Researcher: The target is a hydrolase with this sequence: MLRVEDSVVVLIDVQGKLAELMHEKEQLYQQLKILLRGARVLEVPILWLEQYPQGLGPTVPEISALLEGLEPIDKTSFSACGAEQFQQALRDVDRSTVVVAGIEGHVCVYQTVQDLLVAGFSVEVVGDAVSSRTAANRRAGLERMERLGAGMVTVEMVLFEWLREAGTAAFKEISKLVR

The starting nanobody, numbered sequentially along its chain, is: QVQLVESGGGLVQAGGSLRLSCAVSGRTDDTRAMGWFRQAPGKEREFVATITWKRANPLYADSVKGRFTISRDTAKNMVFLQMNSLKIEDTALYYCAVHERYLVAAGLRASYYAYWGQGTQVTVSS

The predicted pose of the binder on its target:
């Protein structure tokens, strides 16, 4: 069961024109927004990645608008673990469970998840907040990560595991996000 | 040695405005964000606003959002807080602070900030 105090969200590379080309882009953006708003309500740390933003552009505005007070960690490696700043941020946040979302499921997401699993983290991949340019590549990425030992979850599964119970102020806030 | 000096506090009528300044000396490349906190008598220090150093990405407490604006000047190593539509409840000692760790959950907690100024008093009268 996911716990707020053990979790960190890793948001991977939701940038520019590439993000606009994702399979089911509108649903991807909706689920990403729900995940990020929920993480902010519950005070779950967010590590925000951008791939080569000089070339790929910044994180799309409707996602970056939810990351007030945060800055992205830039990388040129496909795996976020190839960036020293990300490695340091992981050590600083000191969480054992990584909740992963972003793009592309078969490239940066997949390679980051593999590295995190090798490093000994528990990894939960938020399948409805991960995409690729094609349905086939998304499916292949998700299936590969599951075979490697990552958990497969949805945004609602994550939020409700963090909440654990109804009737709290946090529950009311989160319920509004998911209807 | 990082040192922070706040200025611009004072007495102002409700509905009025003040602009706080914070001069930073000895800042290192580890600076990630700077923020403003405040403390009213008998209360804990509370978050007001933070701004990231490189991208100028701000975050505000709900109680001040829409009324206060944080900004920074990297060339002068300064951070500012423009306070408009001031309320009696805004009366407090205002502290400037430096955050040198990665911003993972936003800089809402005072414990995230490594260096602090001595504070500047803001008093809002009816």
């Amino acid at each position: 069961m996911l716990r707020v105090e053990d979790s960190v969200v890793v948001l991977i590379d939701v940038q520019g024109k590439l993000a606009e080309l994702m399979h089911e882009k509108e649903q991807l953006y909706q689920q990403l927004k729900i995940l990020l708003r929920g993480a902010r309500v519950l005070e779950v740390p967010i590590l925000w990645l951008e791939q080569y933003p000089q070339g790929l552009g910044p994180t799309v505005p409707e996602i970056s608008a939810l990351l007030e007070g945060l800055e992205p960690i830039d990388k040129t490696s496909f795996s976020a673990c190839g960036a020293e700043q990300f490695q340091q941020a992981l050590r600083d946040v000191d969480r054992s469970t990584v909740v992963v979302a972003g793009i592309e499921g078969h490239v940066c997401v997949y390679q980051t998840v593999q590295d995190l699993l090798v490093a000994g983290f528990s990894v939960e991949v938020v399948g409805d907040a991960v995409s690729s340019r094609t349905a086939a590549n998304r499916r292949a990425g998700l299936e590969r990560m599951e075979r490697l030992g990552a958990g497969m979850v949805t945004v609602e599964m994550v939020l409700f595991e963090w909440l654990r119970e109804a009737g709290t102020a946090a529950f009311k806030e989160i319920s509004k996000l998911v209807r | 040695q990082v040192q922070l000096v706040e200025s611009g506090g004072g007495l102002v009528q409700a509905g009025g405005s003040l602009r706080l300044s914070c001069a930073v000396s000895g800042r290192t490349d580890d600076t990630r964000a700077m923020g403003w906190f405040r403390q009213a008598p008998g209360k804990e220090r509370e978050f007001v606003a933070t701004i990231t150093w490189k991208r100028a990405n701000p975050l505000y407490a709900d109680s001040v959002k829409g009324r206060f604006t944080i900004s920074r000047d990297t060339a002068k190593n300064m951070v500012f807080l423009q306070m408009n539509s001031l309320k009696i409840e805004d009366t407090a000692l205002y502290y400037c602070a430096v955050h040198e760790r990665y911003l993972v959950a936003a800089g809402l907690r005072a414990s995230y900030y490594a260096y602090w100024g001595q504070g500047t008093q803001v008093t809002v009268s009816s």

Modeller: The structures here are computed, so every effect on binding is a prediction rather than a measurement.

Researcher: What happens with Thr52 to Phe and Arg55 to Ser, in the binder's CDR2?

Modeller: The pair is predicted to destabilize the complex greatly. Thr52 lies against the target's Gly69, Leu70 and Glu71, while Arg55 forms salt bridges with its Glu50 and Asp74. The mutant cannot be placed reliably, but Phe may crowd that loop, and Ser has no charge to offer the acids.

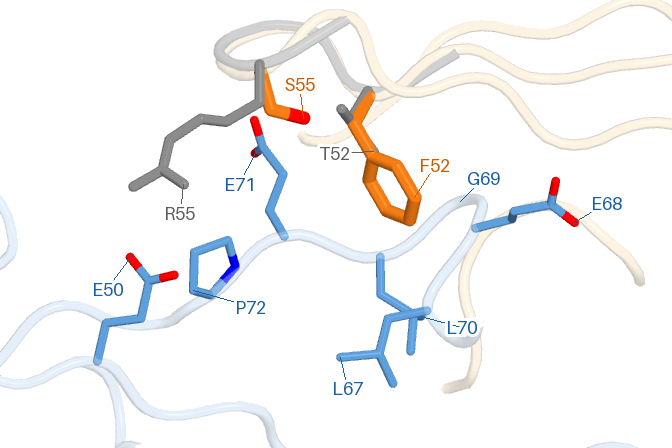
Thr52 to Phe and Arg55 to Ser laid onto the earlier pose, with old side chains gray, new ones orange, and target residues including Glu50 and Glu71 blue. Only one of the repeated predictions is pictured each time, with dashes for its possible hydrogen bonds; the text goes by what most predictions agree on, which may be fewer bonds.

Researcher: And Thr52 to His, with Tyr102 to Asn in CDR3?

Modeller: That is predicted to be strongly deleterious, and no dependable binding arrangement emerges. His adds bulk beside the same target loop, while Asn removes a ring that rests on the target's Gln85, Gln88 and Ala89. Either could be responsible.

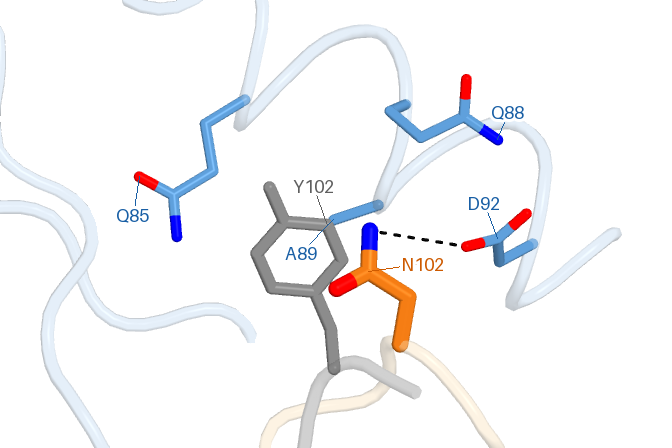
Tyr102 to Asn, with target Gln85, Gln88, Ala89 and Asp92.

Researcher: What about Ala105 to Tyr and Ala106 to Gly, both in CDR3?

Modeller: This mutant is predicted to stabilize the complex greatly, and becomes the running best. Ala105 only grazes the target, whereas Tyr lies against its Glu43 and Pro45 and hydrogen-bonds to its Arg95. Binder position 106 makes only light contact either way. The ring's reach and polar tip probably explain the gain, though the mutations are not separated.

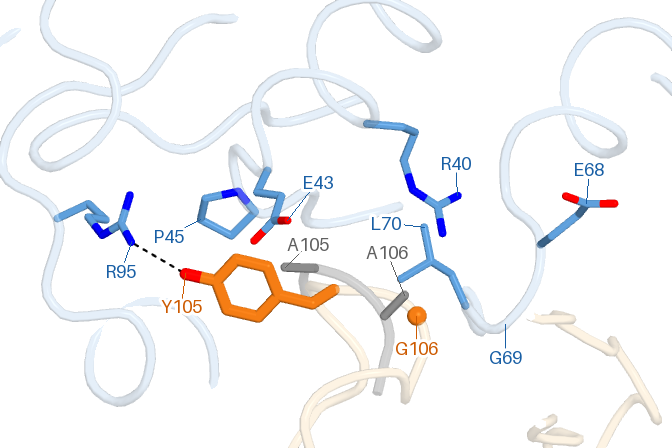
Ala105 to Tyr and Ala106 to Gly, with target Glu43, Pro45, Leu70 and Arg95.

Researcher: From there, how do Leu103 to Phe and Gly106 to Ser fare?

Modeller: They are predicted to be very harmful. Leu103 sits against the target's Leu70 and Glu71, which Phe merely brushes. Ser106 adds no firm contact, and the binder's Tyr105 loses its hydrogen bond to target Arg95. The larger side chains may shift how CDR3 sits.

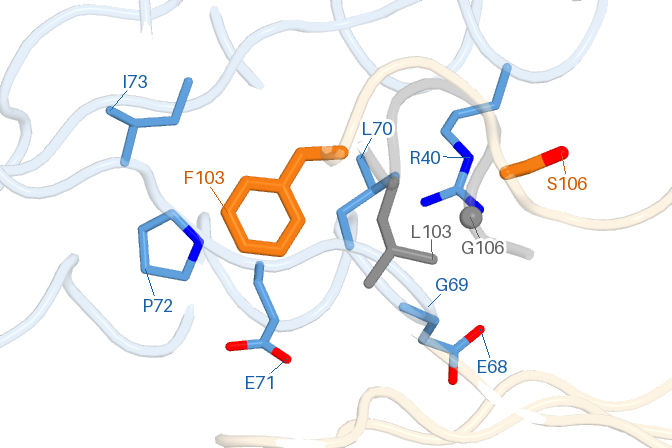
Leu103 to Phe and Gly106 to Ser, with target Arg40, Leu70 and Glu71.

Researcher: Suppose we change Asn57 to Pro and Tyr102 to Arg.

Modeller: A large destabilization is predicted, with no trustworthy pose. The binder's Asn57 hydrogen-bonds to the backbone of target Leu67 and Leu70, and Pro has no donor to replace it. Arg also removes the Tyr102 ring, which now hydrogen-bonds to target Gln88. Both losses plausibly matter.

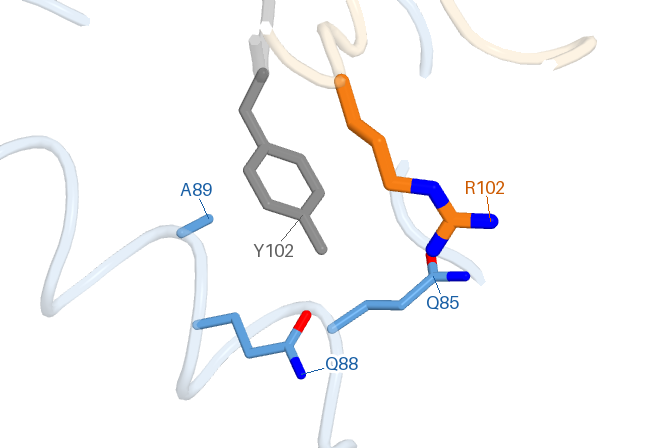
Tyr102 to Arg laid onto the earlier pose, with target Gln85, Gln88 and Ala89.

Researcher: What do Tyr102 to Asn and Tyr105 to Lys do together?

Modeller: They are predicted to be strongly deleterious. Asn102 hydrogen-bonds to target Gln85 and still meets Ala89, but loses Gln88. Lys105 bonds to the backbone of target Glu43, yet brings a positive charge near Arg95, the tyrosine's former partner, so repulsion may contribute. The binder's Thr52 also loses a hydrogen bond to target Glu71.

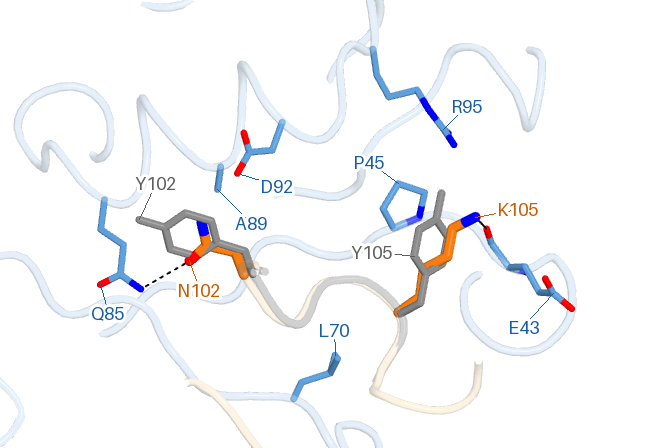
Tyr105 to Lys and Tyr102 to Asn, with target Glu43, Gln85, Ala89 and Arg95.

Researcher: And Pro58 to His with Tyr105 to Ile?

Modeller: This pair is predicted to be very harmful, leaving the binder's placement uncertain. Pro58 bonds to target Gly69 backbone to backbone, which His could in principle preserve. Ile is hydrophobic, but lacks the length and hydroxyl that presumably let Tyr105 engage target Arg95.

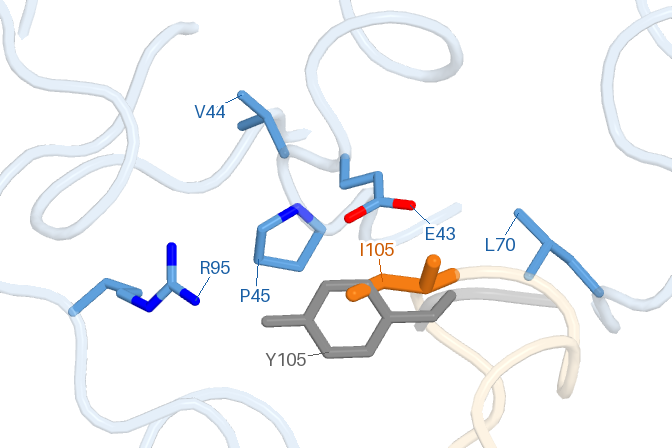
Tyr105 to Ile, with target Glu43, Val44, Pro45 and Arg95.

Researcher: How about Tyr105 to Arg and Gly106 to Tyr?

Modeller: They are predicted to destabilize the complex severely. Arg105 keeps contact with target Pro45 but sits near the like-charged Arg95. Tyr106 settles against the target's Arg40 and Leu70, while binder Thr52 and Pro58 lose their hydrogen bonds to target Glu71 and Gly69. The added bulk may loosen CDR2.

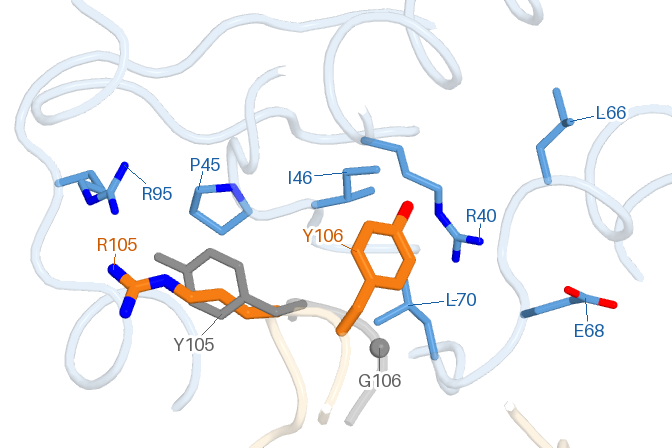
Tyr105 to Arg and Gly106 to Tyr, with target Arg40, Pro45, Leu70 and Arg95.

Researcher: Back in CDR2, what of Thr52 to Asn and Arg55 to Asp?

Modeller: The prediction is strongly deleterious, without a reliable structure to inspect. In the running best, Arg55 pairs with target Glu50, so Asp would probably turn attraction into repulsion. Asn may also disturb the fit of Thr52 against the target's Gly69, Leu70 and Glu71.

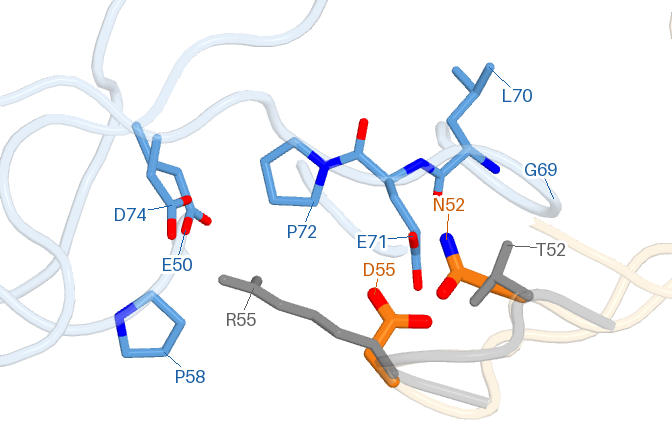
Arg55 to Asp and Thr52 to Asn laid onto the earlier pose, with target Glu50, Glu71 and Asp74.

Researcher: What happens with Arg32 to Lys in CDR1 and His99 to Ala in CDR3?

Modeller: This mutant is predicted to be beneficial, and becomes the running best. Position 32 only skims the target, and position 99 has no lasting contact before or after. Elsewhere, binder Tyr102 gains a hydrogen bond to target Gln85 while leaving Gln88 and Ala89. Binder Val104 gains contact with target Ile46, and binder Leu103 eases off target Leu70. The benefit may be indirect, through CDR3 resettling.

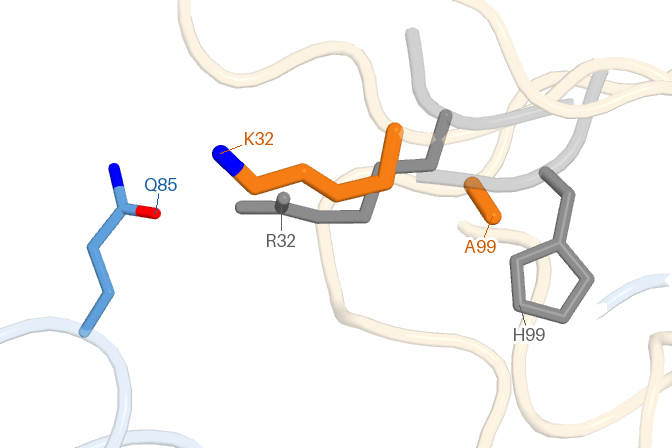
Arg32 to Lys and His99 to Ala, with target Gln85.

Researcher: And Leu59 to Tyr with Tyr105 to Asp?

Modeller: That is predicted to be harmful. Either residue at 59 leans on target Glu68. Asp105 might seem a natural partner for target Arg95, but forms no salt bridge and gives up the ring's contacts with target Glu43 and Pro45. It is probably too short.

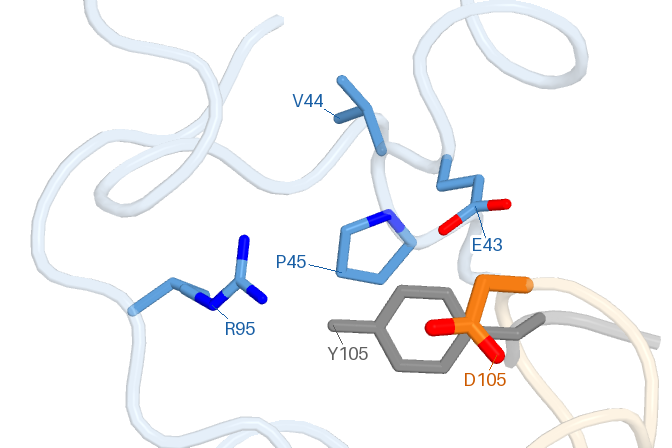
Tyr105 to Asp, with target Glu43, Val44, Pro45 and Arg95.

Researcher: What about Tyr112 to Glu and Ala114 to Asp, farther along CDR3?

Modeller: They are predicted to stabilize the complex, and both join the running best. Tyr112 only brushes target Val93, and neither new acid touches the target consistently. The binder's Val104 gains contact with Val93, but the contacts do not otherwise explain the improvement.

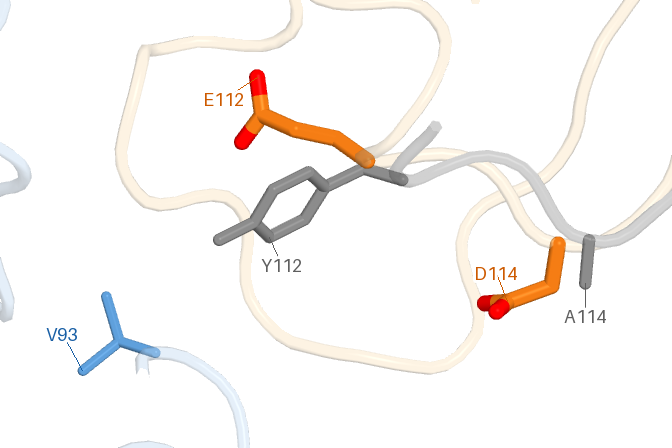
Tyr112 to Glu and Ala114 to Asp, with target Val93.

Researcher: How do Leu59 to Val and Leu103 to Met compare?

Modeller: They are predicted to be very harmful. Locally little changes: Val59 still meets target Glu68, and position 103 remains marginal. However, binder Lys54 loses its backbone hydrogen bond to target Glu71 and its salt bridge to Asp74, and binder Thr52 leaves target Leu70. These CDR2 losses seem to outweigh new contacts made by binder Tyr102.

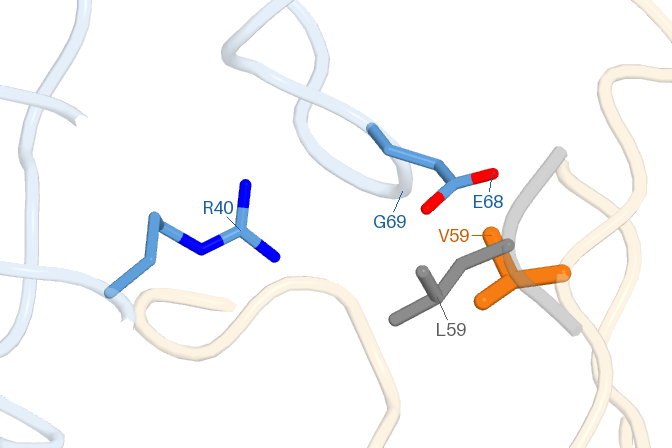
Leu59 to Val, with target Arg40, Glu68 and Gly69.

Researcher: Suppose we combine Pro58 to Ser with Gly106 to Tyr.

Modeller: The combination is predicted to be deleterious. Tyr106 reaches the target's Arg40, Ile46 and Leu70, where Gly offered little contact, but Ser58 lacks the backbone hydrogen bond to target Gly69. That bond also vanished with Tyr106 earlier, suggesting the ring displaces it.

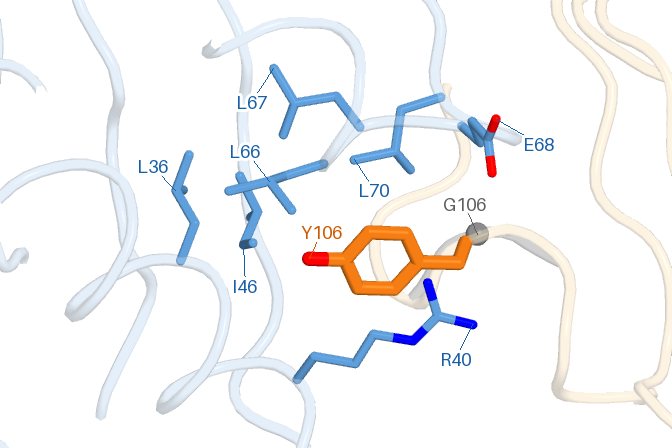
Gly106 to Tyr, with target Arg40, Ile46 and Leu70.

Researcher: And Thr50 to Ser with Pro58 to Met?

Modeller: This mutant is predicted to be neutral, so the running best stands. Position 50 grazes target Gly69 either way, and Met58 keeps the backbone bond to it, so proline appears dispensable. Binder Arg101 gains contact with target Asp92, perhaps offsetting binder Asn57's lost contacts with target Leu67 and Glu68.

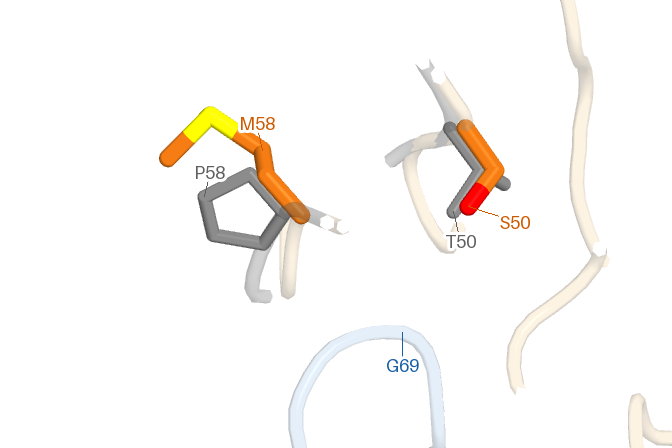
Pro58 to Met and Thr50 to Ser, with target Gly69.

Researcher: What follows from Thr52 to Val and Tyr105 to Arg?

Modeller: They are predicted to destabilize the complex greatly, and no convincing pose results. Val resembles Thr in shape but has no hydroxyl to bond with target Glu71. Arg105 would probably face target Arg95 again, replacing a hydrogen bond with repulsion.

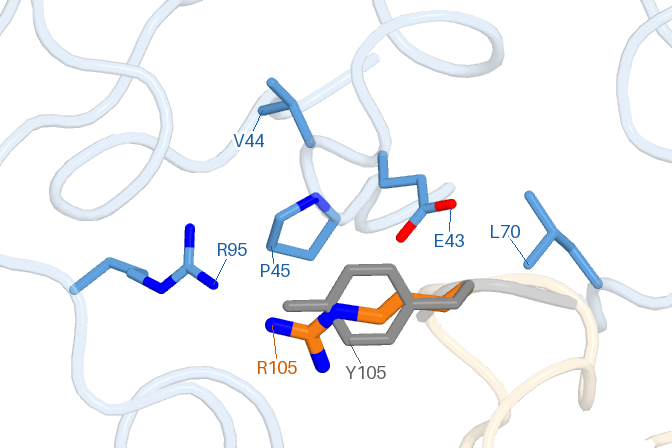
Tyr105 to Arg, with target Glu43, Val44, Pro45 and Arg95.

Researcher: How about Val104 to Tyr and Gly106 to Tyr?

Modeller: That pair is predicted to be strongly deleterious. Val104 nestles among the target's Pro45, Ile46, Leu47 and Val93, bonding backbone to backbone with Ile46. Tyr104 loses that bond and reaches target Asp92 instead. Binder Tyr102 and Tyr106 find new hydrogen bonds to the target backbone, but binder Pro58 again loses its own. The rings seem to force a poorer arrangement.

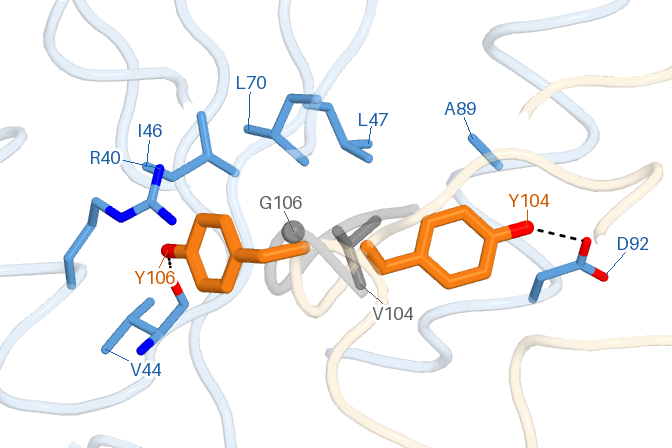
Val104 to Tyr and Gly106 to Tyr, with target Arg40, Ile46, Leu47 and Asp92.

Researcher: Which design is best overall?

Modeller: It carries Arg32 to Lys, His99 to Ala, Ala105 to Tyr, Ala106 to Gly, Tyr112 to Glu and Ala114 to Asp. Together they are predicted to stabilize the complex greatly relative to the start, with a confidently modelled interface. Its sequence is: QVQLVESGGGLVQAGGSLRLSCAVSGRTDDTKAMGWFRQAPGKEREFVATITWKRANPLYADSVKGRFTISRDTAKNMVFLQMNSLKIEDTALYYCAVAERYLVYGGLRASEYDYWGQGTQVTVSS

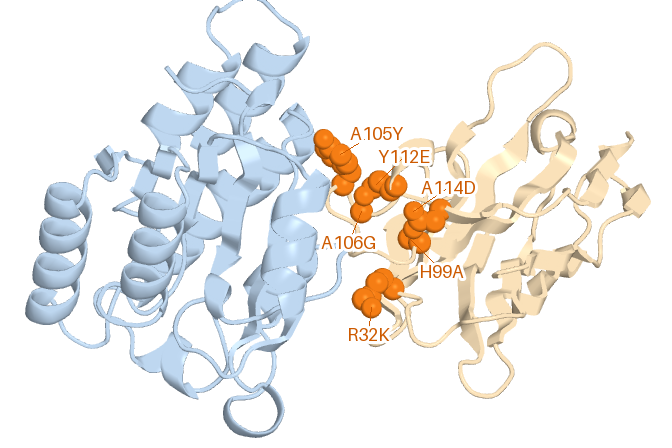
The whole final complex, with the target pale blue, the binder pale orange and side chains that differ from the start as orange spheres.

Researcher: So what does this target want from a binder?

Modeller: In CDR2, the predictions favor a close, polar fit along the target's Leu67 to Pro72 loop. That means a small hydroxyl-bearing Thr52, the amide of Asn57 and a backbone hydrogen bond from position 58, with positive Lys54 and Arg55 facing the acidic patch of target Glu50 and Asp74.

In CDR3, they favor compact, hydrophobic Val104 against the target's Ile46 strand, aromatic Tyr102 near its Gln85, and Tyr105 spanning its Pro45 and Arg95, followed by a tiny Gly106. Changes outside the main contacts can help too.

They disfavor bulk at binder positions 52, 104 and 106, losing the positive charge at 55, and charged or aliphatic replacements for Tyr105. Because the mutations come in pairs, each preference is an inference, but extra contact repeatedly fails to pay when existing backbone hydrogen bonds are lost.